# Nanobody substitutions against lambda Cro

The target was regulatory protein Cro from Escherichia phage lambda.

Target sequence: MEQRITLKDYAMRFGQTKTAKDLGVYQSAINKAIHAGRKIFLTINADGSVYAEEVKPFPSNKKTTA

Starting nanobody (VHH), numbered sequentially along the chain: QWQLVESGGGLVQAGGSLRLSCTASGFTLSDYSAAWYRQTAGNEREWVAFILVSGFTLYAKSVKGRFTISRDNAKNTVYLQMNSLKPEDTAVYYCATRRPGPFGRRERHWGQGTPVTVSS

Here is the predicted structure of the unmutated complex.
Amino acid sequence: MEQRITLKDYAMRFGQTKTAKDLGVYQSAINKAIHAGRKIFLTINADGSVYAEEVKPFPSNKKTTA
Amino acid sequence: QWQLVESGGGLVQAGGSLRLSCTASGFTLSDYSAAWYRQTAGNEREWVAFILVSGFTLYAKSVKGRFTISRDNAKNTVYLQMNSLKPEDTAVYYCATRRPGPFGRRERHWGQGTPVTVSS
Repeated sequence: MEQRITLKDYAMRFGQTKTAKDLGVYQSAINKAIHAGRKIFLTINADGSVYAEEVKPFPSNKKTTA
Repeated sequence: QWQLVESGGGLVQAGGSLRLSCTASGFTLSDYSAAWYRQTAGNEREWVAFILVSGFTLYAKSVKGRFTISRDNAKNTVYLQMNSLKPEDTAVYYCATRRPGPFGRRERHWGQGTPVTVSS
């Protein structure tokens, strides 16, 4: 494991469009995930692969405290 | 129709510099992550550096501060600038590319290699 960074911090550094390209997803998916406050971490491996993992509570929190 | 061609290797004295090039044909290199590996006789290939589509770079500890990976999209080429070369940097250097995302392992492509010899 070579480096770990949050999706939000990575996108702040490189922009959402370039972040999406590195992950192989649409930019809208990056934007939605950040605005929803999802806890997503990127792991950048020595072979150049980028993996994303999301930390979620169990059981899943299906509603906000409005 | 894919091709990756490395060049720029050769013989250099310790402390010297070389710039390796890896030129792609048949595809747009800037849509892929690119990496350099090296291999000495009787050993497995060793990762040296990579560059992501975003421009994020990472280096092996043994070369950090001495080597720089870069990309020239107009020339469809990835470079490895090697400074302060040591005899232990002697190897055949290979470039490789991968598609971004979870499918990239299946679309990994290699060049033929360019030999580098660093004399003391």

All structures were modelled, so every binding effect below is a prediction rather than a measurement.

## Mutant 1: F56D

Predicted engagement of the target waned with F56D. In the starting design, the first template, this CDR2 phenylalanine lay against target Q3, Y10, F14 and I44. The mutant could not be placed reliably, plausibly because a short, charged side chain suited that largely nonpolar patch poorly.

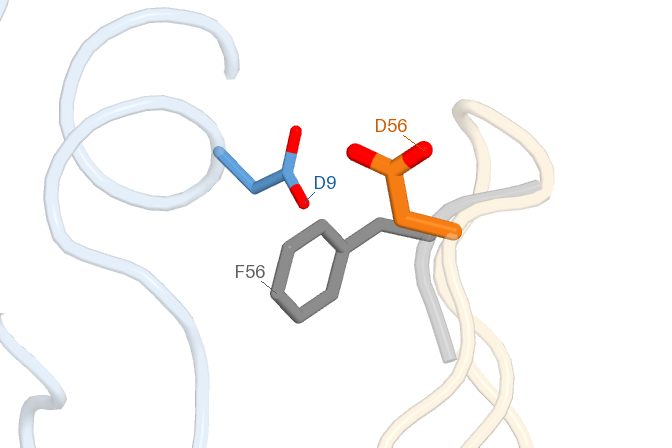
F56D near target D9, with the old binder overlaid on the new pose, the old side chain gray, the new one orange and the target blue. Throughout, dashed lines are the polar contacts of just the one model drawn; a bond that most other predictions lack is treated as absent in the text.

## Mutant 2: F50Y, S54F and F56I

The computed effect of F50Y, S54F and F56I on binding was negative. In the template's CDR2, F50 covered target I44, N45, A46 and G48, while S54 hydrogen-bonded to target Y10 and D22. Phenylalanine could not supply that hydroxyl, but the mutant's pose was uncertain and no single substitution could be blamed.

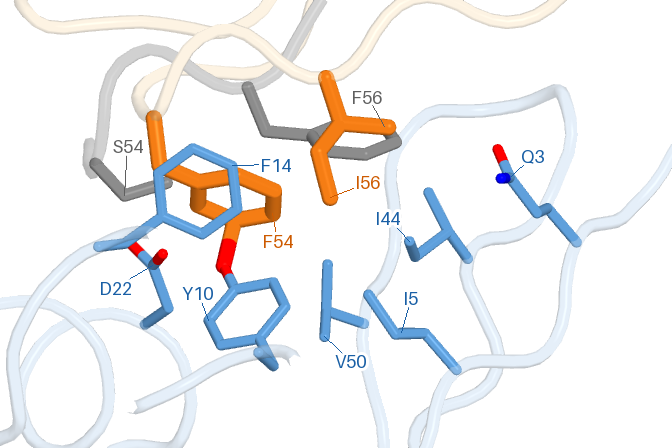
S54F and F56I beside target Y10, F14, D22 and I44.

## Mutant 3: R105W

R105W seemed not to matter for predicted binding. This CDR3 arginine had no lasting target contact, and the tryptophan mutant gave no dependable pose from which to infer a new one. The template kept R105.

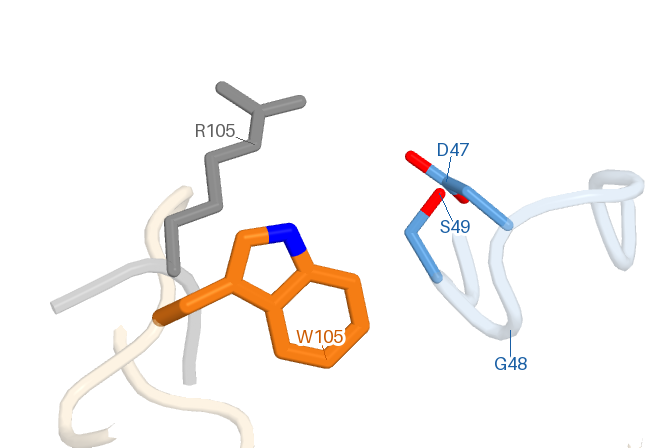
R105W near target D47, G48 and S49, with the old binder overlaid on the new pose.

## Mutant 4: R98L

Modelled engagement weakened with R98L. R98 in CDR3 had rested against target D47 and formed a salt bridge with it. Leucine offered that acidic loop no polar partner, a possible explanation, although the mutant's placement was unresolved.

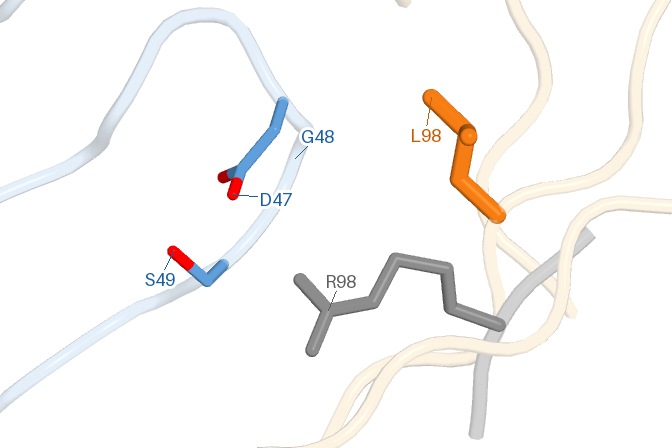
R98L beside target D47, G48 and S49.

## Mutant 5: F103P

The predicted effect of F103P was positive, and the mutant became the template. F103 in CDR3 had made no consistent contact, whereas proline sat against target strand residues S49 and Y51. Its compact ring may have fitted there while stiffening the loop. The gain came although binder L52 lost contact with target V50 and binder R98 lost its salt bridge to target D47.

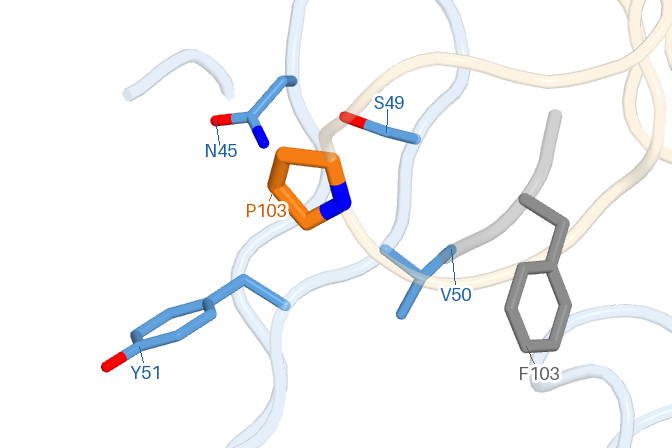
F103P near target S49, V50 and Y51, with the old binder overlaid on the new pose.

## Mutant 6: F50L, L58R and R108K

Together, F50L, L58R and R108K seemed to help modelled binding, and all three were carried forward. L50 kept only target G48 from the phenylalanine's broader footprint, while binder L52 gained target I44. Position 58 in CDR2 exchanged contact with target E2 for a hydrogen bond to the target I44 backbone. In CDR3, K108 grazed target D47, where R108 had lacked a steady partner. This mutant alone could not apportion the credit.

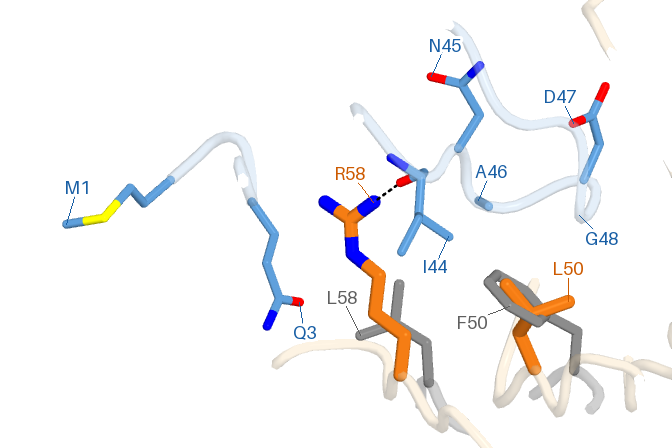
F50L and L58R beside target I44, N45, A46 and G48.

## Mutant 7: L50M

Predicted engagement persisted about unchanged with L50M, so leucine stayed. Methionine replaced the contact on target G48 with glancing touches across I44, N45, A46 and G48. Binder R98 gained a hydrogen bond to the target G48 backbone while binder L52 lost target I44, changes that may have offset each other.

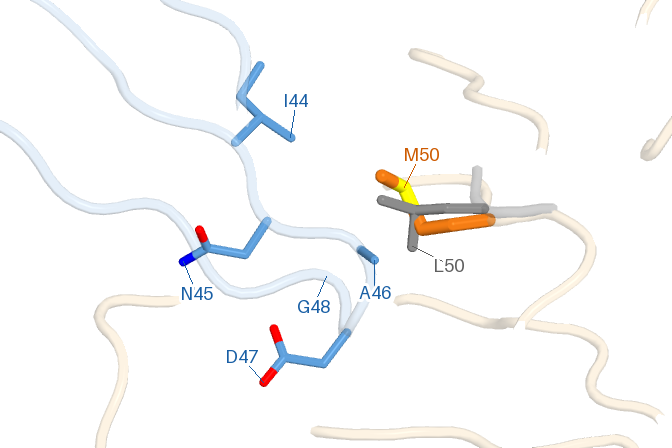
L50M beside target residues I44 through G48.

## Mutant 8: L50F

The computed effect of the reversion L50F was negative. Phenylalanine reached target I44 and A46 as well as G48, and binder D31 gained a salt bridge to target K21. However, framework W47 no longer rested on target A46, so the ring may have crowded its neighbor. This comparison isolated position 50 and favored leucine despite its smaller footprint.

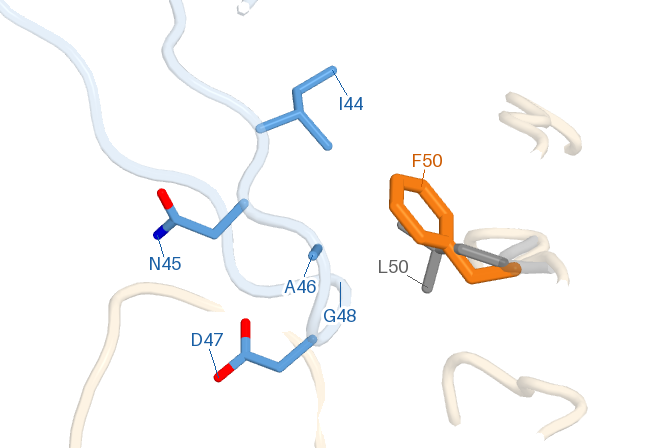
L50F beside target I44, A46 and G48.

## Mutant 9: P103Y

P103Y appeared to hurt predicted binding badly. Tyrosine kept target Y51 but lost S49. Binder R98 also left target S49, binder S54 left target K18, and the backbone hydrogen bond between binder G101 and target V50 disappeared. New contacts with target E2 and K21 did not compensate. As with the original phenylalanine, a large aromatic seemed to seat CDR3 less well than proline.

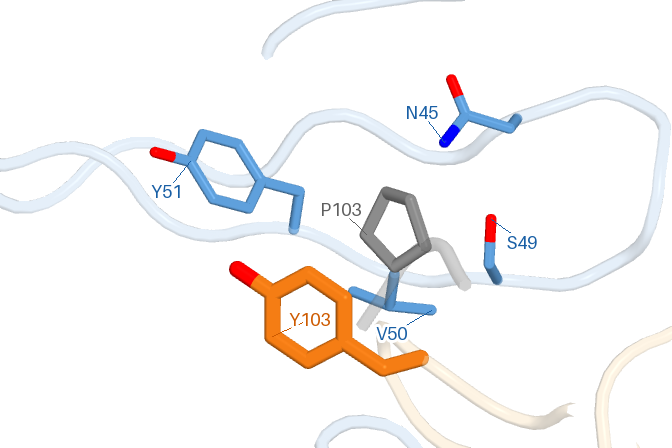
P103Y beside target S49, V50 and Y51.

## Mutant 10: P102I

Modelled engagement declined with P102I. Both residues only brushed target L23, S49 and V50, but nearby, binder R98 lost target S49 and binder P103 lost target Y51. Although contacts appeared at the target's N-terminus, these losses suggested that P102 helped position its CDR3 neighbors.

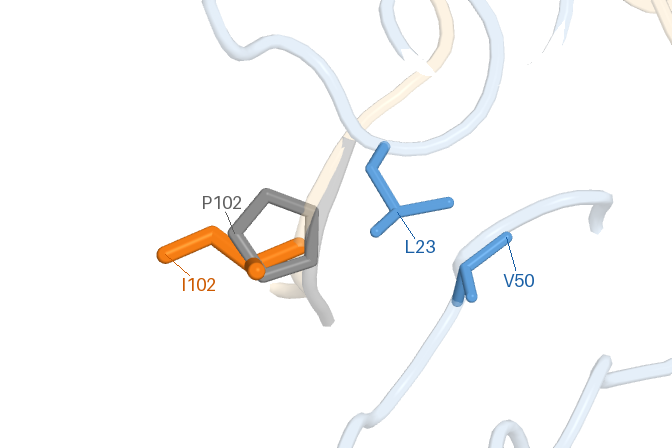
P102I near target L23 and V50.

## Mutant 11: R98H

The predicted effect of R98H was neutral, and arginine was retained. Histidine traded contacts with target D47 and S49 for a hydrogen bond to the D47 backbone. Binder R58 also gained a salt bridge to target E2, and binder P103 reached target V50. Unlike leucine, histidine could remain a polar partner for the loop, which may explain its tolerance here.

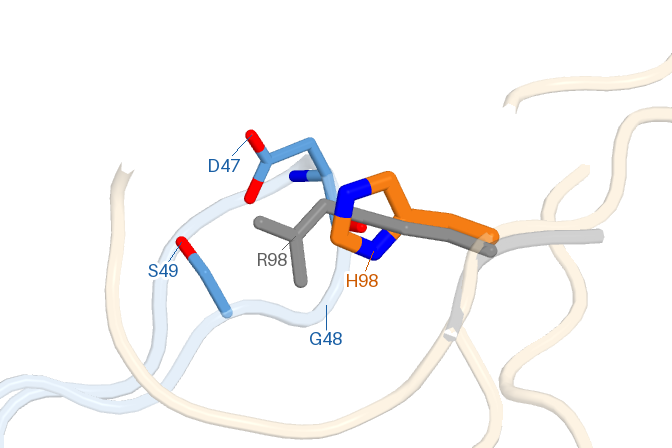
R98H beside target D47, G48 and S49.

## Mutant 12: L52N, R58L and P100N

L52N, R58L and P100N together seemed to make little difference to computed binding and were not adopted. N52 gave up the leucine's contacts with target I44 and G48 but hydrogen-bonded to Y10 and D22. L58 leaned on target I44 instead of bonding to its backbone. N100 stayed against target D22 and added hydrogen bonds to the D22 and G48 backbones.

Meanwhile, binder F56 lost target Y10, and binder G101 lost its backbone bond to target D22. Such losses, plus the cost of stripping water from polar groups, may have cancelled the gains.

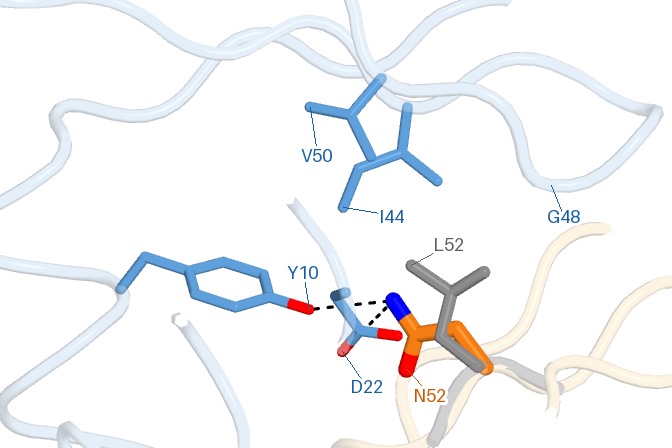
L52N among target Y10, D22, I44, G48 and V50.

## Mutant 13: P102S

Predicted engagement held roughly steady with P102S, and the template was unchanged. Serine skimmed target L23, S49 and V50 just as proline had. Binder R98 lost target S49 but regained its salt bridge to D47, perhaps an even exchange. Proline was therefore not essential here.

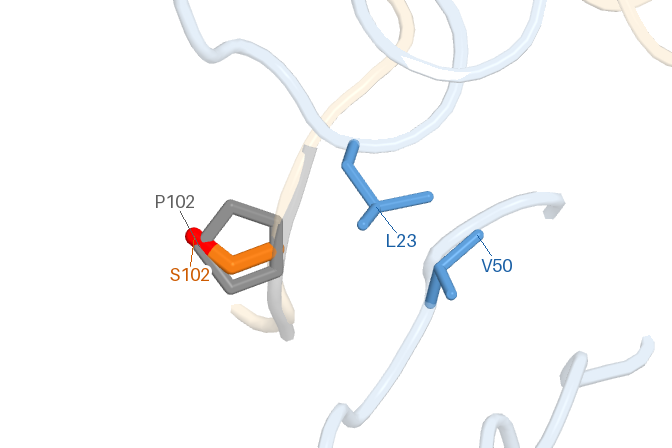
P102S near target L23 and V50.

## Mutant 14: R58F

The modelled effect of R58F was strongly negative. A phenyl ring could not reproduce the arginine's hydrogen bond to the target I44 backbone, and no trustworthy pose emerged. Leucine had also lacked that bond in mutant 12, albeit alongside other substitutions, so the contacts did not explain the size of the drop.

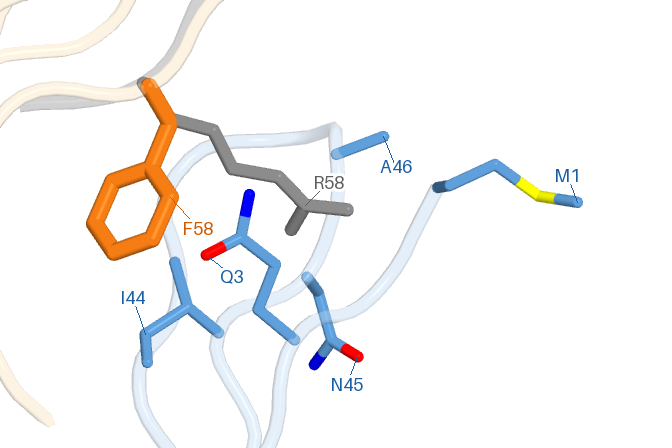
R58F near target M1, Q3 and I44.

## Mutant 15: L50F, R58S and G101V

Combining L50F, R58S and G101V seemed to harm predicted binding severely. F50 spread over target I44, A46, D47 and G48, while binder W47 lost its hydrogen bond to the target A46 backbone. S58 lost the bond to target I44 and scarcely reached M1. V101 made no stable contact, whereas glycine had formed backbone hydrogen bonds with target D22 and V50. Valine may have obstructed that close approach, but its share was unknown, particularly as L50F was unfavorable alone.

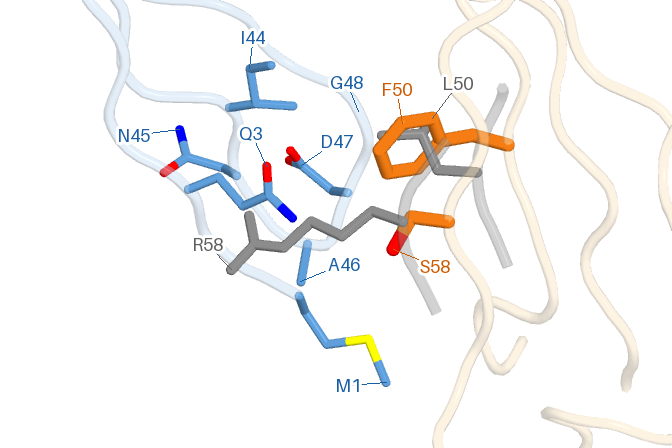
L50F and R58S near target M1, I44, A46, D47 and G48.

## Mutant 16: P102G

Computed engagement waned with P102G. The faint contacts with target L23, S49 and V50 remained, and binder R98 gained target G48, but binder P103 came away from target S49. Given the serine and isoleucine results, glycine may have been too flexible and isoleucine too bulky to position the loop.

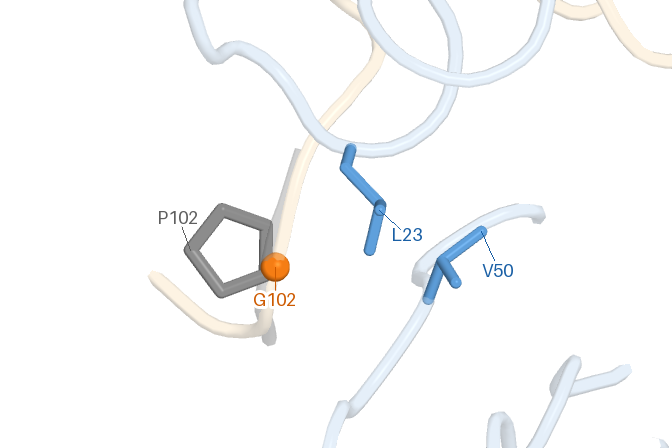
P102G near target L23 and V50.

## Mutant 17: V53I

The predicted effect of V53I was positive, and it entered the template. Both CDR2 residues lay against target K21 and hydrogen-bonded through their backbone to target D22. Binder G101 lost its own bond to D22. The extra carbon may have covered the lysine's aliphatic stem better, but the contacts alone did not explain the gain.

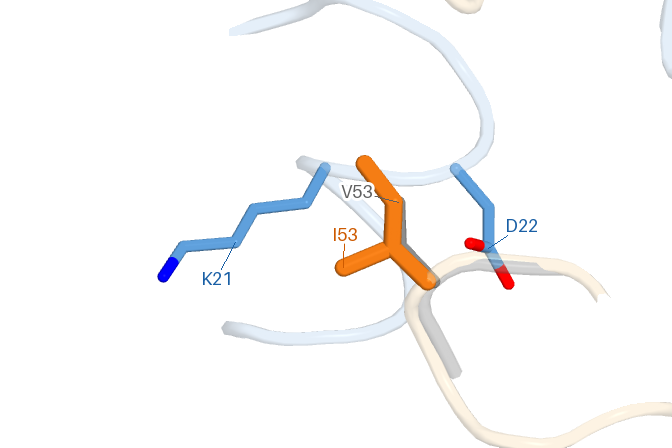
V53I beside target K21 and D22.

## Mutant 18: R98H

On the I53 template, R98H seemed to hurt modelled binding. Here arginine touched target D47 and S49 and formed a salt bridge with D47, whereas histidine merely rested on D47. Gains elsewhere, including a salt bridge from binder R106 to target D47, did not make up for it. In mutant 11 there had been no R98 salt bridge to lose, which may explain the different outcome.

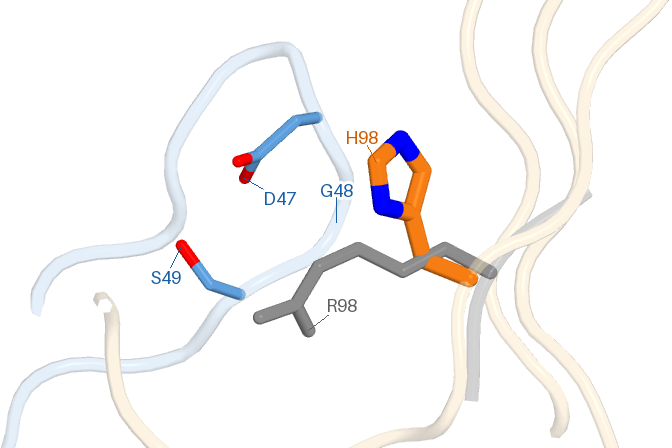
R98H near target D47, G48 and S49.

## Final design

The best design was mutant 17, carrying F50L, V53I, L58R, F103P and R108K. Its predicted binding was far better than that of the starting design, with moderate confidence in the modelled interface.

Final sequence: QWQLVESGGGLVQAGGSLRLSCTASGFTLSDYSAAWYRQTAGNEREWVALILISGFTRYAKSVKGRFTISRDNAKNTVYLQMNSLKPEDTAVYYCATRRPGPPGRREKHWGQGTPVTVSS

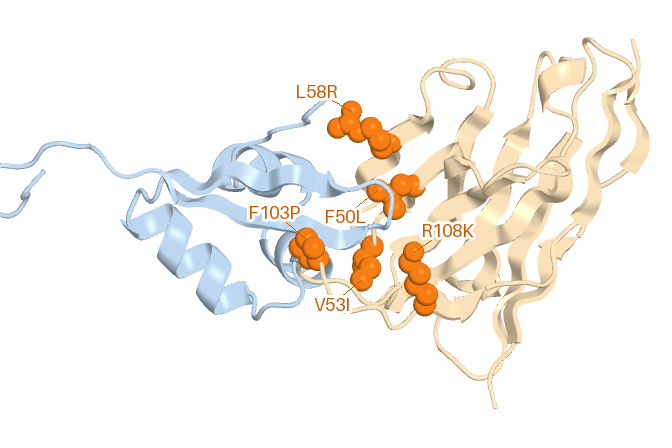
The final complex, with Cro pale blue, the nanobody pale orange and side chains that differ from the start as orange spheres.

## What the predictions favored

Against the target's helices, the predictions favored a small hydrogen-bonding residue amid hydrophobic ones. Binder S54 bonded to target Y10 and D22, flanked by L52, I53 and an aromatic F56 that covered target Y10, F14 and I44. At the target's A46 to G48 loop, they favored binder W47, leucine or methionine at 50, and arginine at 98 facing target D47. Along the target's S49 to Y51 strand, they favored binder G101 for backbone pairing, proline or serine at 102, and proline at 103. Arginine was retained at binder position 58, although it had no steady contact in the final model.

The single substitutions to avoid were aspartate at 56, phenylalanine at 50 or 58, leucine at 98, isoleucine or glycine at 102, and aromatics at 103. Histidine at 98 was also disfavored where it displaced the arginine's salt bridge.